Designing a minibinder against a Sphingobacterium HPt domain-containing protein

Target sequence: MNHIDIELINQNMFDSHELIKQFVSMYLIQTPVDLDKLRQALVEGDLQKIGDTAHHIKPTMDYIGAFHLKEKFEELETNSKNEASLDSLRATFGVIDIEMKELLFELEQYEKTI

Starting binder, 67 residues: MKRIIKLLESALESDEEFFYFMAQALIEYGKLNDEEAEKFKREFKEHKDSPEKGKELLKEFIKKLKA

Predicted starting complex, target first:
């Protein structure tokens, strides 16, 4: 696992097998929805929405131990609020998008084992 | 207790789905059994259709946990 920390997920879900299953399932459903919102905000060039959406995704990286990705969402949030160019924000999101696909694949494989 | 408080603070900043999931997980599994925790659990369930009220209740509960 390059992105997720299974031991941390277990700890954060109180070592409850049922809660872990529910969390992973919800994460796999909701996170693509949130990423689509961020992608759409970047397409529209809506700096406020880019920042707000990145802000709300950021803490969900903590739940699964994806601290490198948390830092990239923080970079995106901060730079949108500082009115960085849209090309720069879209480049940062390009990296996020690739790494989030890898993260979600890892989480899908983990779901099969629980 | 510090990890529980950090999880609750992260839930306040999360989107609505993660907010409710994390809050409900803590209510059920967090072993919060005192009178203030029972009051929070009851009031939180009564306002589950208002994210704004739910967040207000959680903020107040976090303050009490830190006191």
């Amino acid at each position: 696992m390059n992105h997720i920390d299974i031991e941390l997920i277990n700890q954060n879900m109180f070592d409850s097998h049922e809660l872990i299953k529910q969390f992973v399932s919800m994460y796999l459903i909701q996170t693509p929805v949130d990423l689509d919102k961020l992608r759409q905000a970047l397409v529209e060039g809506d700096l406020q929405k880019i920042g707000d959406t990145a802000h709300h995704i950021k803490p969900t990286m903590d739940y699964i131990g994806a601290f490198h990705l948390k830092e990239k969402f923080e970079e995106l949030e901060t730079n949108s609020k500082n009115e960085a160019s849209l090309d720069s924000l879209r480049a940062t999101f390009g990296v996020i998008d690739i790494e989030m696909k890898e993260l979600l694949f890892e989480l899908e494989q983990y779901e099969k084992t629980i | 207790m510090k990890r529980i408080i950090k999880l609750l603070e992260s839930a306040l900043e999360s989107d609505e789905e993660f907010f409710y999931f994390m809050a409900q997980a803590l209510i059920e599994y967090g072993k919060l059994n005192d009178e203030e925790a029972e009051k929070f659990k009851r009031e939180f369930k009564e306002h589950k259709d208002s994210p704004e009220k739910g967040k207000e209740l959680l903020k107040e509960f976090i303050k009490k946990l830190k006191a």

The site on this HPt domain-containing protein is mostly helical. The target offers a largely hydrophobic surface made of Met13, Phe14, Leu19, Phe23, Met26, Tyr27 and Tyr63, along with polar residues such as Gln30, Asp34, His55, His56 and Asp62. The binder meets it with its first two helices and the loop between them.

However plausible they look, all the structures and binding effects here are computed, not measured. Each design is compared with the incumbent, the best sequence so far, which is initially the starting binder.

The first design, Ala25Trp, comes out far behind in the prediction. Ala25 in the binder's second helix rests against target Leu19, whereas the tryptophan version cannot be placed on the target reliably. A likely reading is that a space suited to a methyl group has no room for an indole.

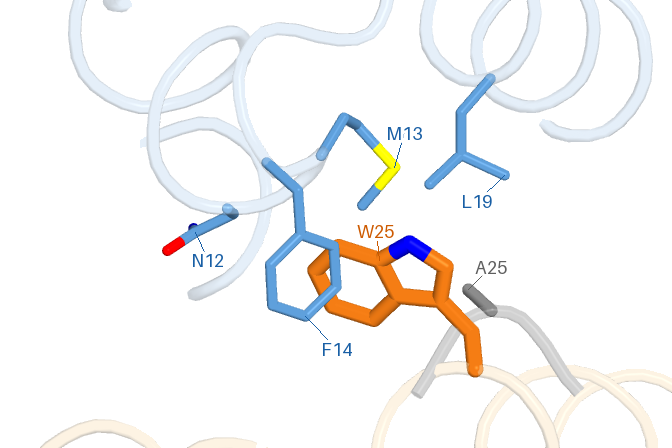
Ala25Trp overlaid on the earlier pose near target Met13, Phe14 and Leu19, with the old side chain gray, the new one orange and target residues blue. Dashes in these pictures mark polar contacts in a single prediction; a bond that most other predictions lack is treated as absent in the text.

With Ala11His and Glu13Tyr together, predicted binding is sharply reduced. Both sit in the binder's first helix, where Ala11 makes a backbone hydrogen bond to target Tyr63, and Glu13 hydrogen-bonds to target His55, with a backbone bond to His56. The variant has no dependable binding mode. The added rings may crowd these close polar contacts, but neither can be blamed alone.

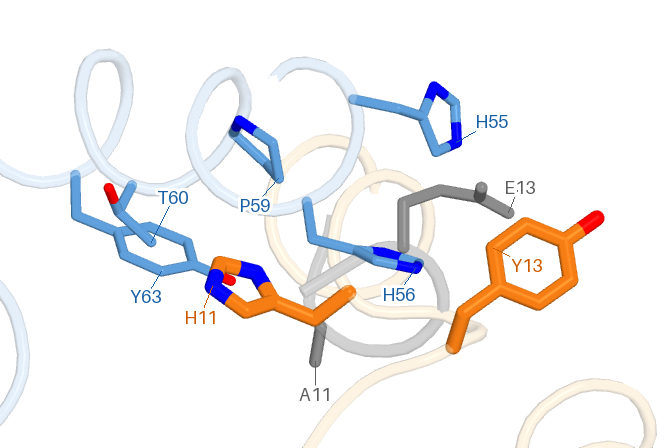
Ala11His and Glu13Tyr overlaid on the earlier pose, with target His55, His56 and Tyr63.

Phe21Tyr falls far behind in the prediction. The binder's Phe21, in the second helix, nestles among target Met13, Leu19, Gln22, Phe23 and Met26, and adding a hydroxyl leaves the complex without a trustworthy structure. That oxygen needs both space and a hydrogen-bond partner, and this mostly greasy pocket probably accommodates it poorly.

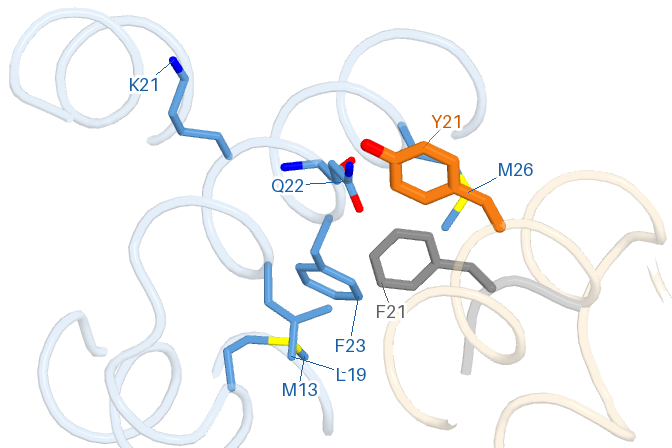
Phe21Tyr among target Met13, Leu19, Gln22, Phe23 and Met26.

Predicted binding is also greatly reduced by Tyr29Leu. Further along the same helix, the binder's Tyr29 lies against target Phe14, Ser16 and Leu19; with leucine, the placement of the binder becomes uncertain. Leucine is hydrophobic too, so the loss suggests that the reach or flat face of tyrosine matters here.

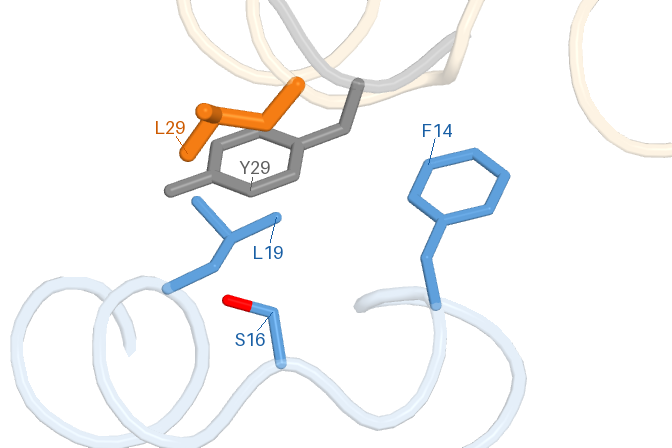
Tyr29Leu beside target Phe14, Ser16 and Leu19.

Glu13Asp leaves predicted binding essentially unchanged. The shorter acid gives up the hydrogen bond to target His55 but keeps the backbone bond to His56. The His55 bond therefore seems to add little, as is common for polar contacts that compete with water. The starting binder remains the incumbent.

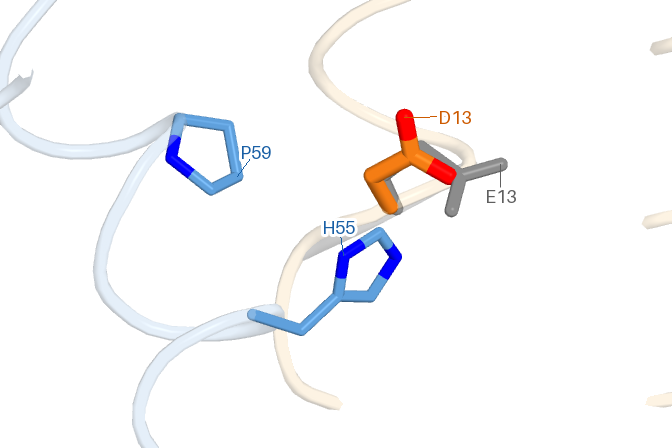
Glu13Asp near target His55 and Pro59.

Ser10Leu comes out ahead in the prediction. Serine at this position in the binder's first helix touches only target Tyr63, to which it also makes a backbone hydrogen bond. Leucine keeps both interactions and extends to Pro59 and Asp62. It plausibly covers nonpolar surface that serine leaves open, and it favors a helix more than serine does. This design becomes the incumbent, and Leu10 is carried forward.

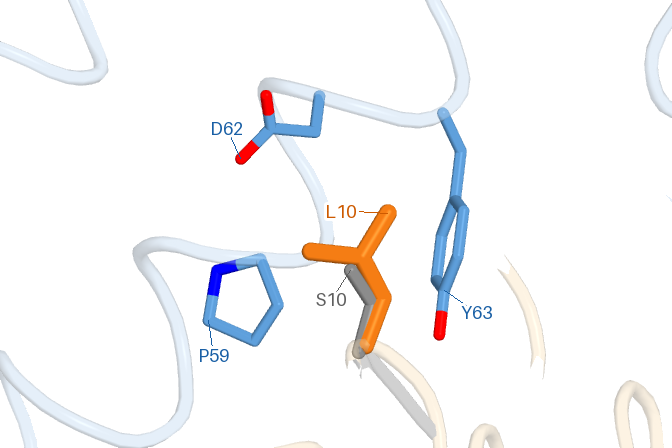
Ser10Leu beside target Pro59, Asp62 and Tyr63.

The pair Ala11Ser and Glu17Lys reduces predicted binding by a wide margin. In the incumbent, Ala11 bonds through its backbone to target Tyr63, and Glu17, early in the second helix, leans on target Gln30. No convincing complex emerges for the variant. A hydroxyl at a close approach could be costly, as could the charge reversal, and this design cannot separate them.

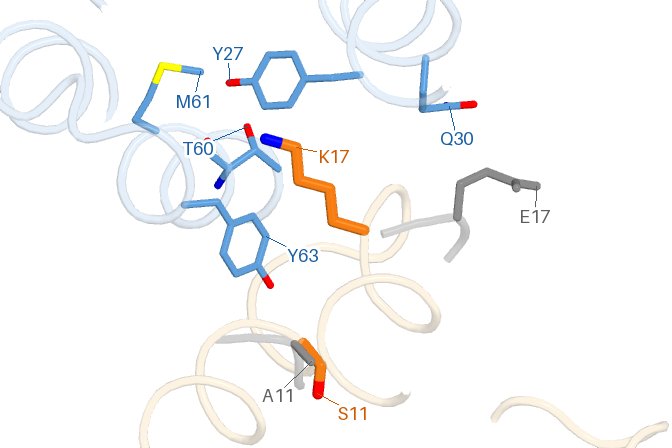
Ala11Ser and Glu17Lys overlaid on the earlier pose, with target Tyr27, Gln30, Thr60 and Tyr63.

Arg3Gln with Phe18Arg ends up far behind in the prediction. The binder's Arg3, in the first helix, touches and hydrogen-bonds to target Gln11. Its Phe18, in the second, is surrounded by target Phe23, Met26, Tyr27, Gln30, Thr60 and Tyr63. The variant cannot be positioned with any certainty. Putting a charge into that aromatic-rich pocket is the more obvious suspect, though losing Arg3 may contribute.

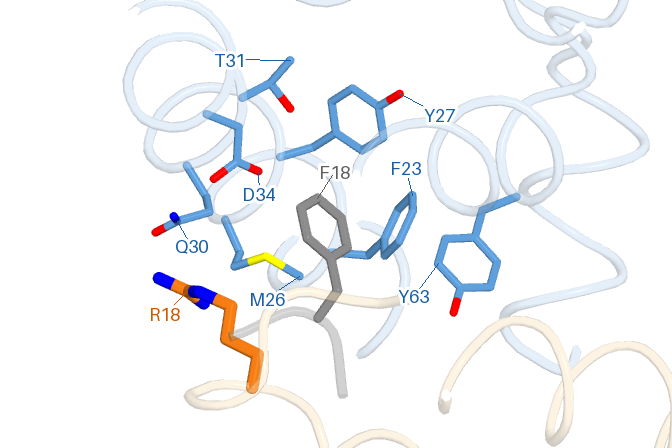
Phe18Arg overlaid on the earlier pose, among target Phe23, Met26, Tyr27 and Tyr63.

Leu10Lys comes out behind in the prediction. Like leucine, lysine contacts target Pro59, Asp62 and Tyr63 and keeps the backbone bond to Tyr63, and it even adds a salt bridge to Asp62. Presumably that ion pair does not repay the cost of partly dehydrating the charges and pinning down a flexible chain. An extra interaction need not make a better design.

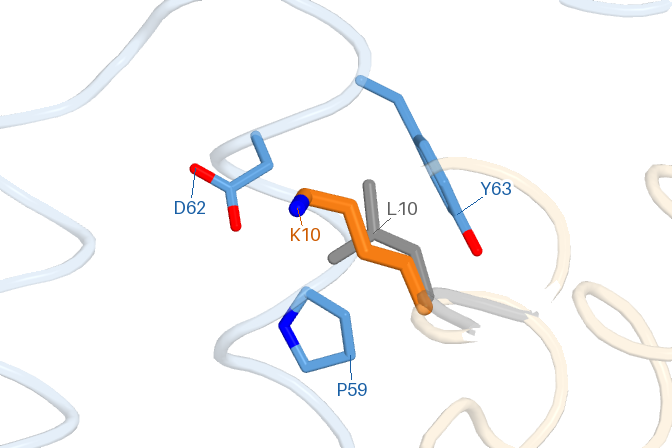
Leu10Lys with target Pro59, Asp62 and Tyr63.

When Leu7Trp is combined with Glu17Gln, predicted binding is much reduced. Leu7 in the binder's first helix fits against target Asn12 and Tyr63, while Glu17 touches target Gln30, and the variant has no reliable docked structure. Glutamine is nearly the shape of glutamate, so the bulk of tryptophan looks the likelier cause, although it is not tested alone.

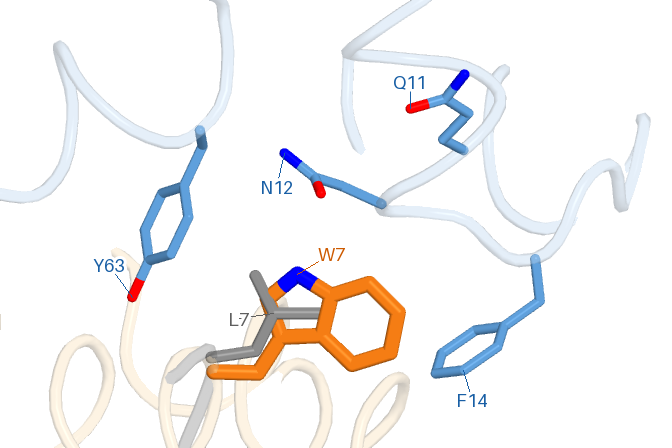
Leu7Trp overlaid on the earlier pose, near target Gln11, Asn12, Phe14 and Tyr63.

Phe21Gln lands far behind in the prediction. The incumbent's ring sits against target Leu19, Gln22, Phe23 and Met26, and with a flexible amide in its place the binding mode is unresolved. Glutamine and tyrosine differ greatly in shape, but both bring a polar group, which suggests that this pocket prefers a wholly nonpolar side chain.

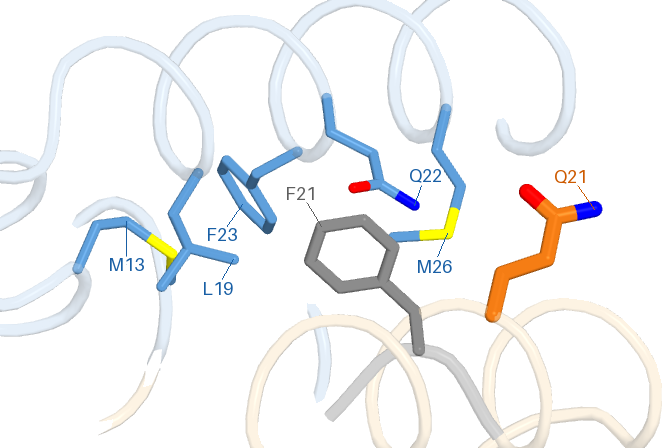
Phe21Gln among target Met13, Leu19, Gln22, Phe23 and Met26.

With Asp15Ser and Gln24Tyr, predicted binding is improved. Asp15 in the binder's loop sits close to target Asp34, acid against acid, and serine replaces that repulsion with a hydrogen bond to the same residue. Position 24 in the second helix makes no consistent contact with the target as either glutamine or tyrosine. The loop change is the easier explanation, but an indirect effect of Tyr24 cannot be excluded. Both substitutions join Leu10 in the new incumbent.

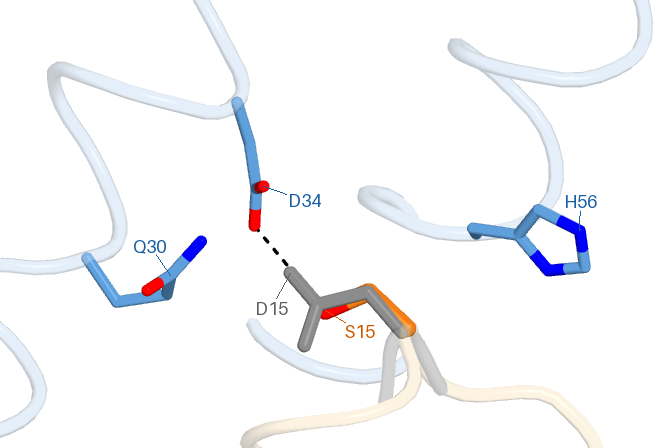
Asp15Ser near target Gln30, Asp34 and His56.

Leu10Met plus Glu17Pro comes out behind in the prediction. Methionine still touches target Asp62 and Tyr63 but loses Pro59 and the backbone bond to Tyr63. Proline keeps the contact with target Gln30 and removes a negative charge near Asp34. Elsewhere, the binder's Met22 parts from target Phe23. A looser fit may outweigh the electrostatic relief, whether it comes from the methionine, the proline's constraint on the backbone, or both.

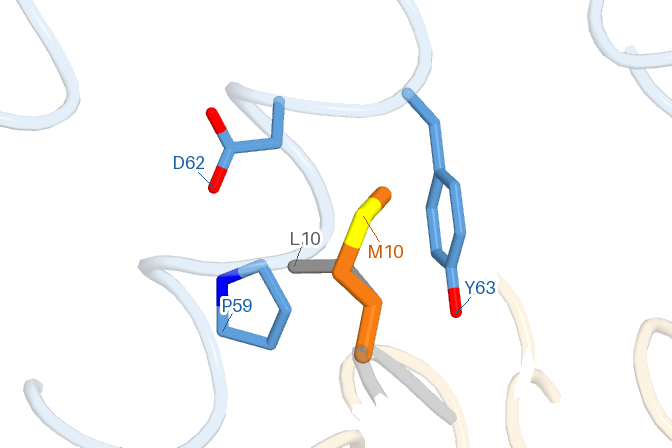
Leu10Met beside target Pro59, Asp62 and Tyr63.

Leu26Ile improves predicted binding. Either residue at this position in the binder's second helix lies against target Phe14, so the contacts do not explain the gain. Branching closer to the backbone might simply fit the ring better. Ile26 is carried forward in the new incumbent.

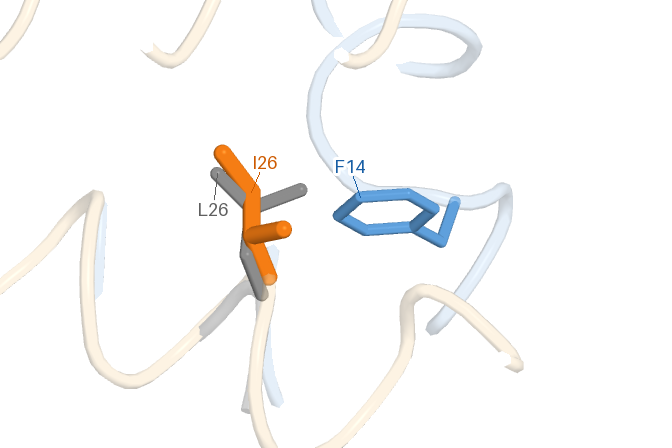
Leu26Ile against target Phe14.

Glu17Arg comes out about level in the prediction. Arginine keeps the contact with target Gln30 and also reaches Met26. Around target Tyr63, the binder gains a backbone hydrogen bond from Leu7 but loses the Ser14 hydrogen bond and the Phe18 contact, so the changes may cancel. Tolerance of a positive charge here hints that Ala11Ser is the costlier partner of Glu17Lys, though lysine and arginine are not interchangeable. The incumbent keeps Glu17.

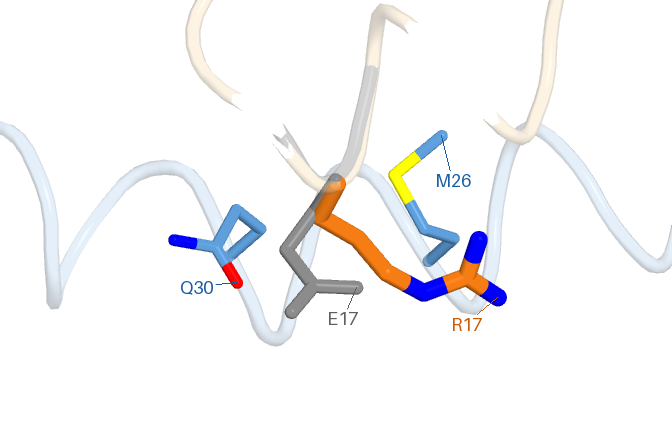
Glu17Arg near target Met26 and Gln30.

Phe21Tyr, now made on the current incumbent, greatly reduces predicted binding. This time there is a structure to inspect. Tyrosine stays against target Gln22, Phe23 and Met26 and hydrogen-bonds to the backbone of Phe23, but it loses Leu19. The binder's Leu7 gains a backbone bond to target Tyr63, while Arg3 lets go of target Gln11 and Ser14 loses its bond to Tyr63. Accommodating the hydroxyl appears to shift the binder at the expense of contacts well outside the pocket.

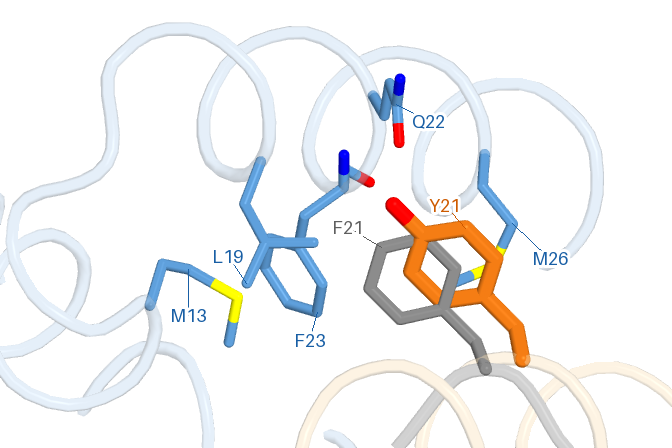
Phe21Tyr with target Leu19, Gln22, Phe23 and Met26.

The best design overall carries Ser10Leu, Asp15Ser, Gln24Tyr and Leu26Ile. It comes out far ahead of the starting binder in the prediction, and its interface is modelled with confidence.

Final binder: MKRIIKLLELALESSEEFFYFMAYAIIEYGKLNDEEAEKFKREFKEHKDSPEKGKELLKEFIKKLKA

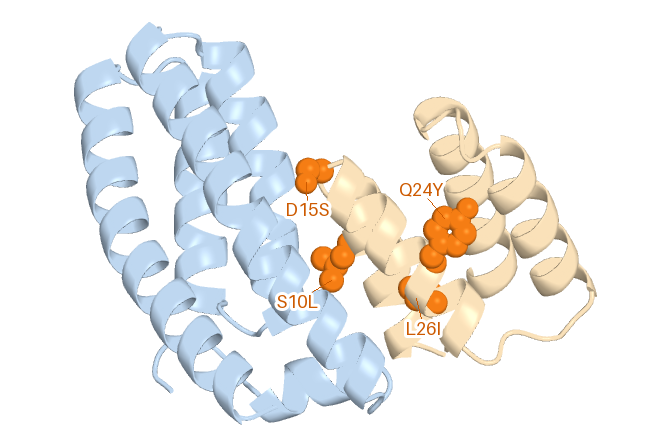
The whole final complex, with the target pale blue, the binder pale orange and the side chains that differ from the start as orange spheres.

For this target, the predictions favor a closely fitted hydrophobic face on the binder's second helix. That means phenylalanine at 21 against target Leu19, Phe23 and Met26, a small residue at 25, and isoleucine at 26 and tyrosine at 29 over target Phe14. Phe18 and Met22 also sit in the heart of the modelled interface, although Phe18 is changed only in a pair and Met22 is untested.

On the first helix, the predictions favor leucine at 10, covering target Pro59, Asp62 and Tyr63. Leu7 and Ala11 beside Tyr63 look worth keeping, on the weaker evidence of paired substitutions. In the loop, a small neutral hydrogen-bonding residue at 15 appears to suit target Asp34, with the caveat that Ser15 arrives together with Tyr24. There is some latitude at 13, which accepts aspartate, and at 17, which accepts arginine.

The predictions argue against polar groups at 21, bulk at 25, trading the ring at 29 for leucine, and probably an acid facing Asp34. Above all, they disfavor giving up a good nonpolar fit to gain a salt bridge or hydrogen bond.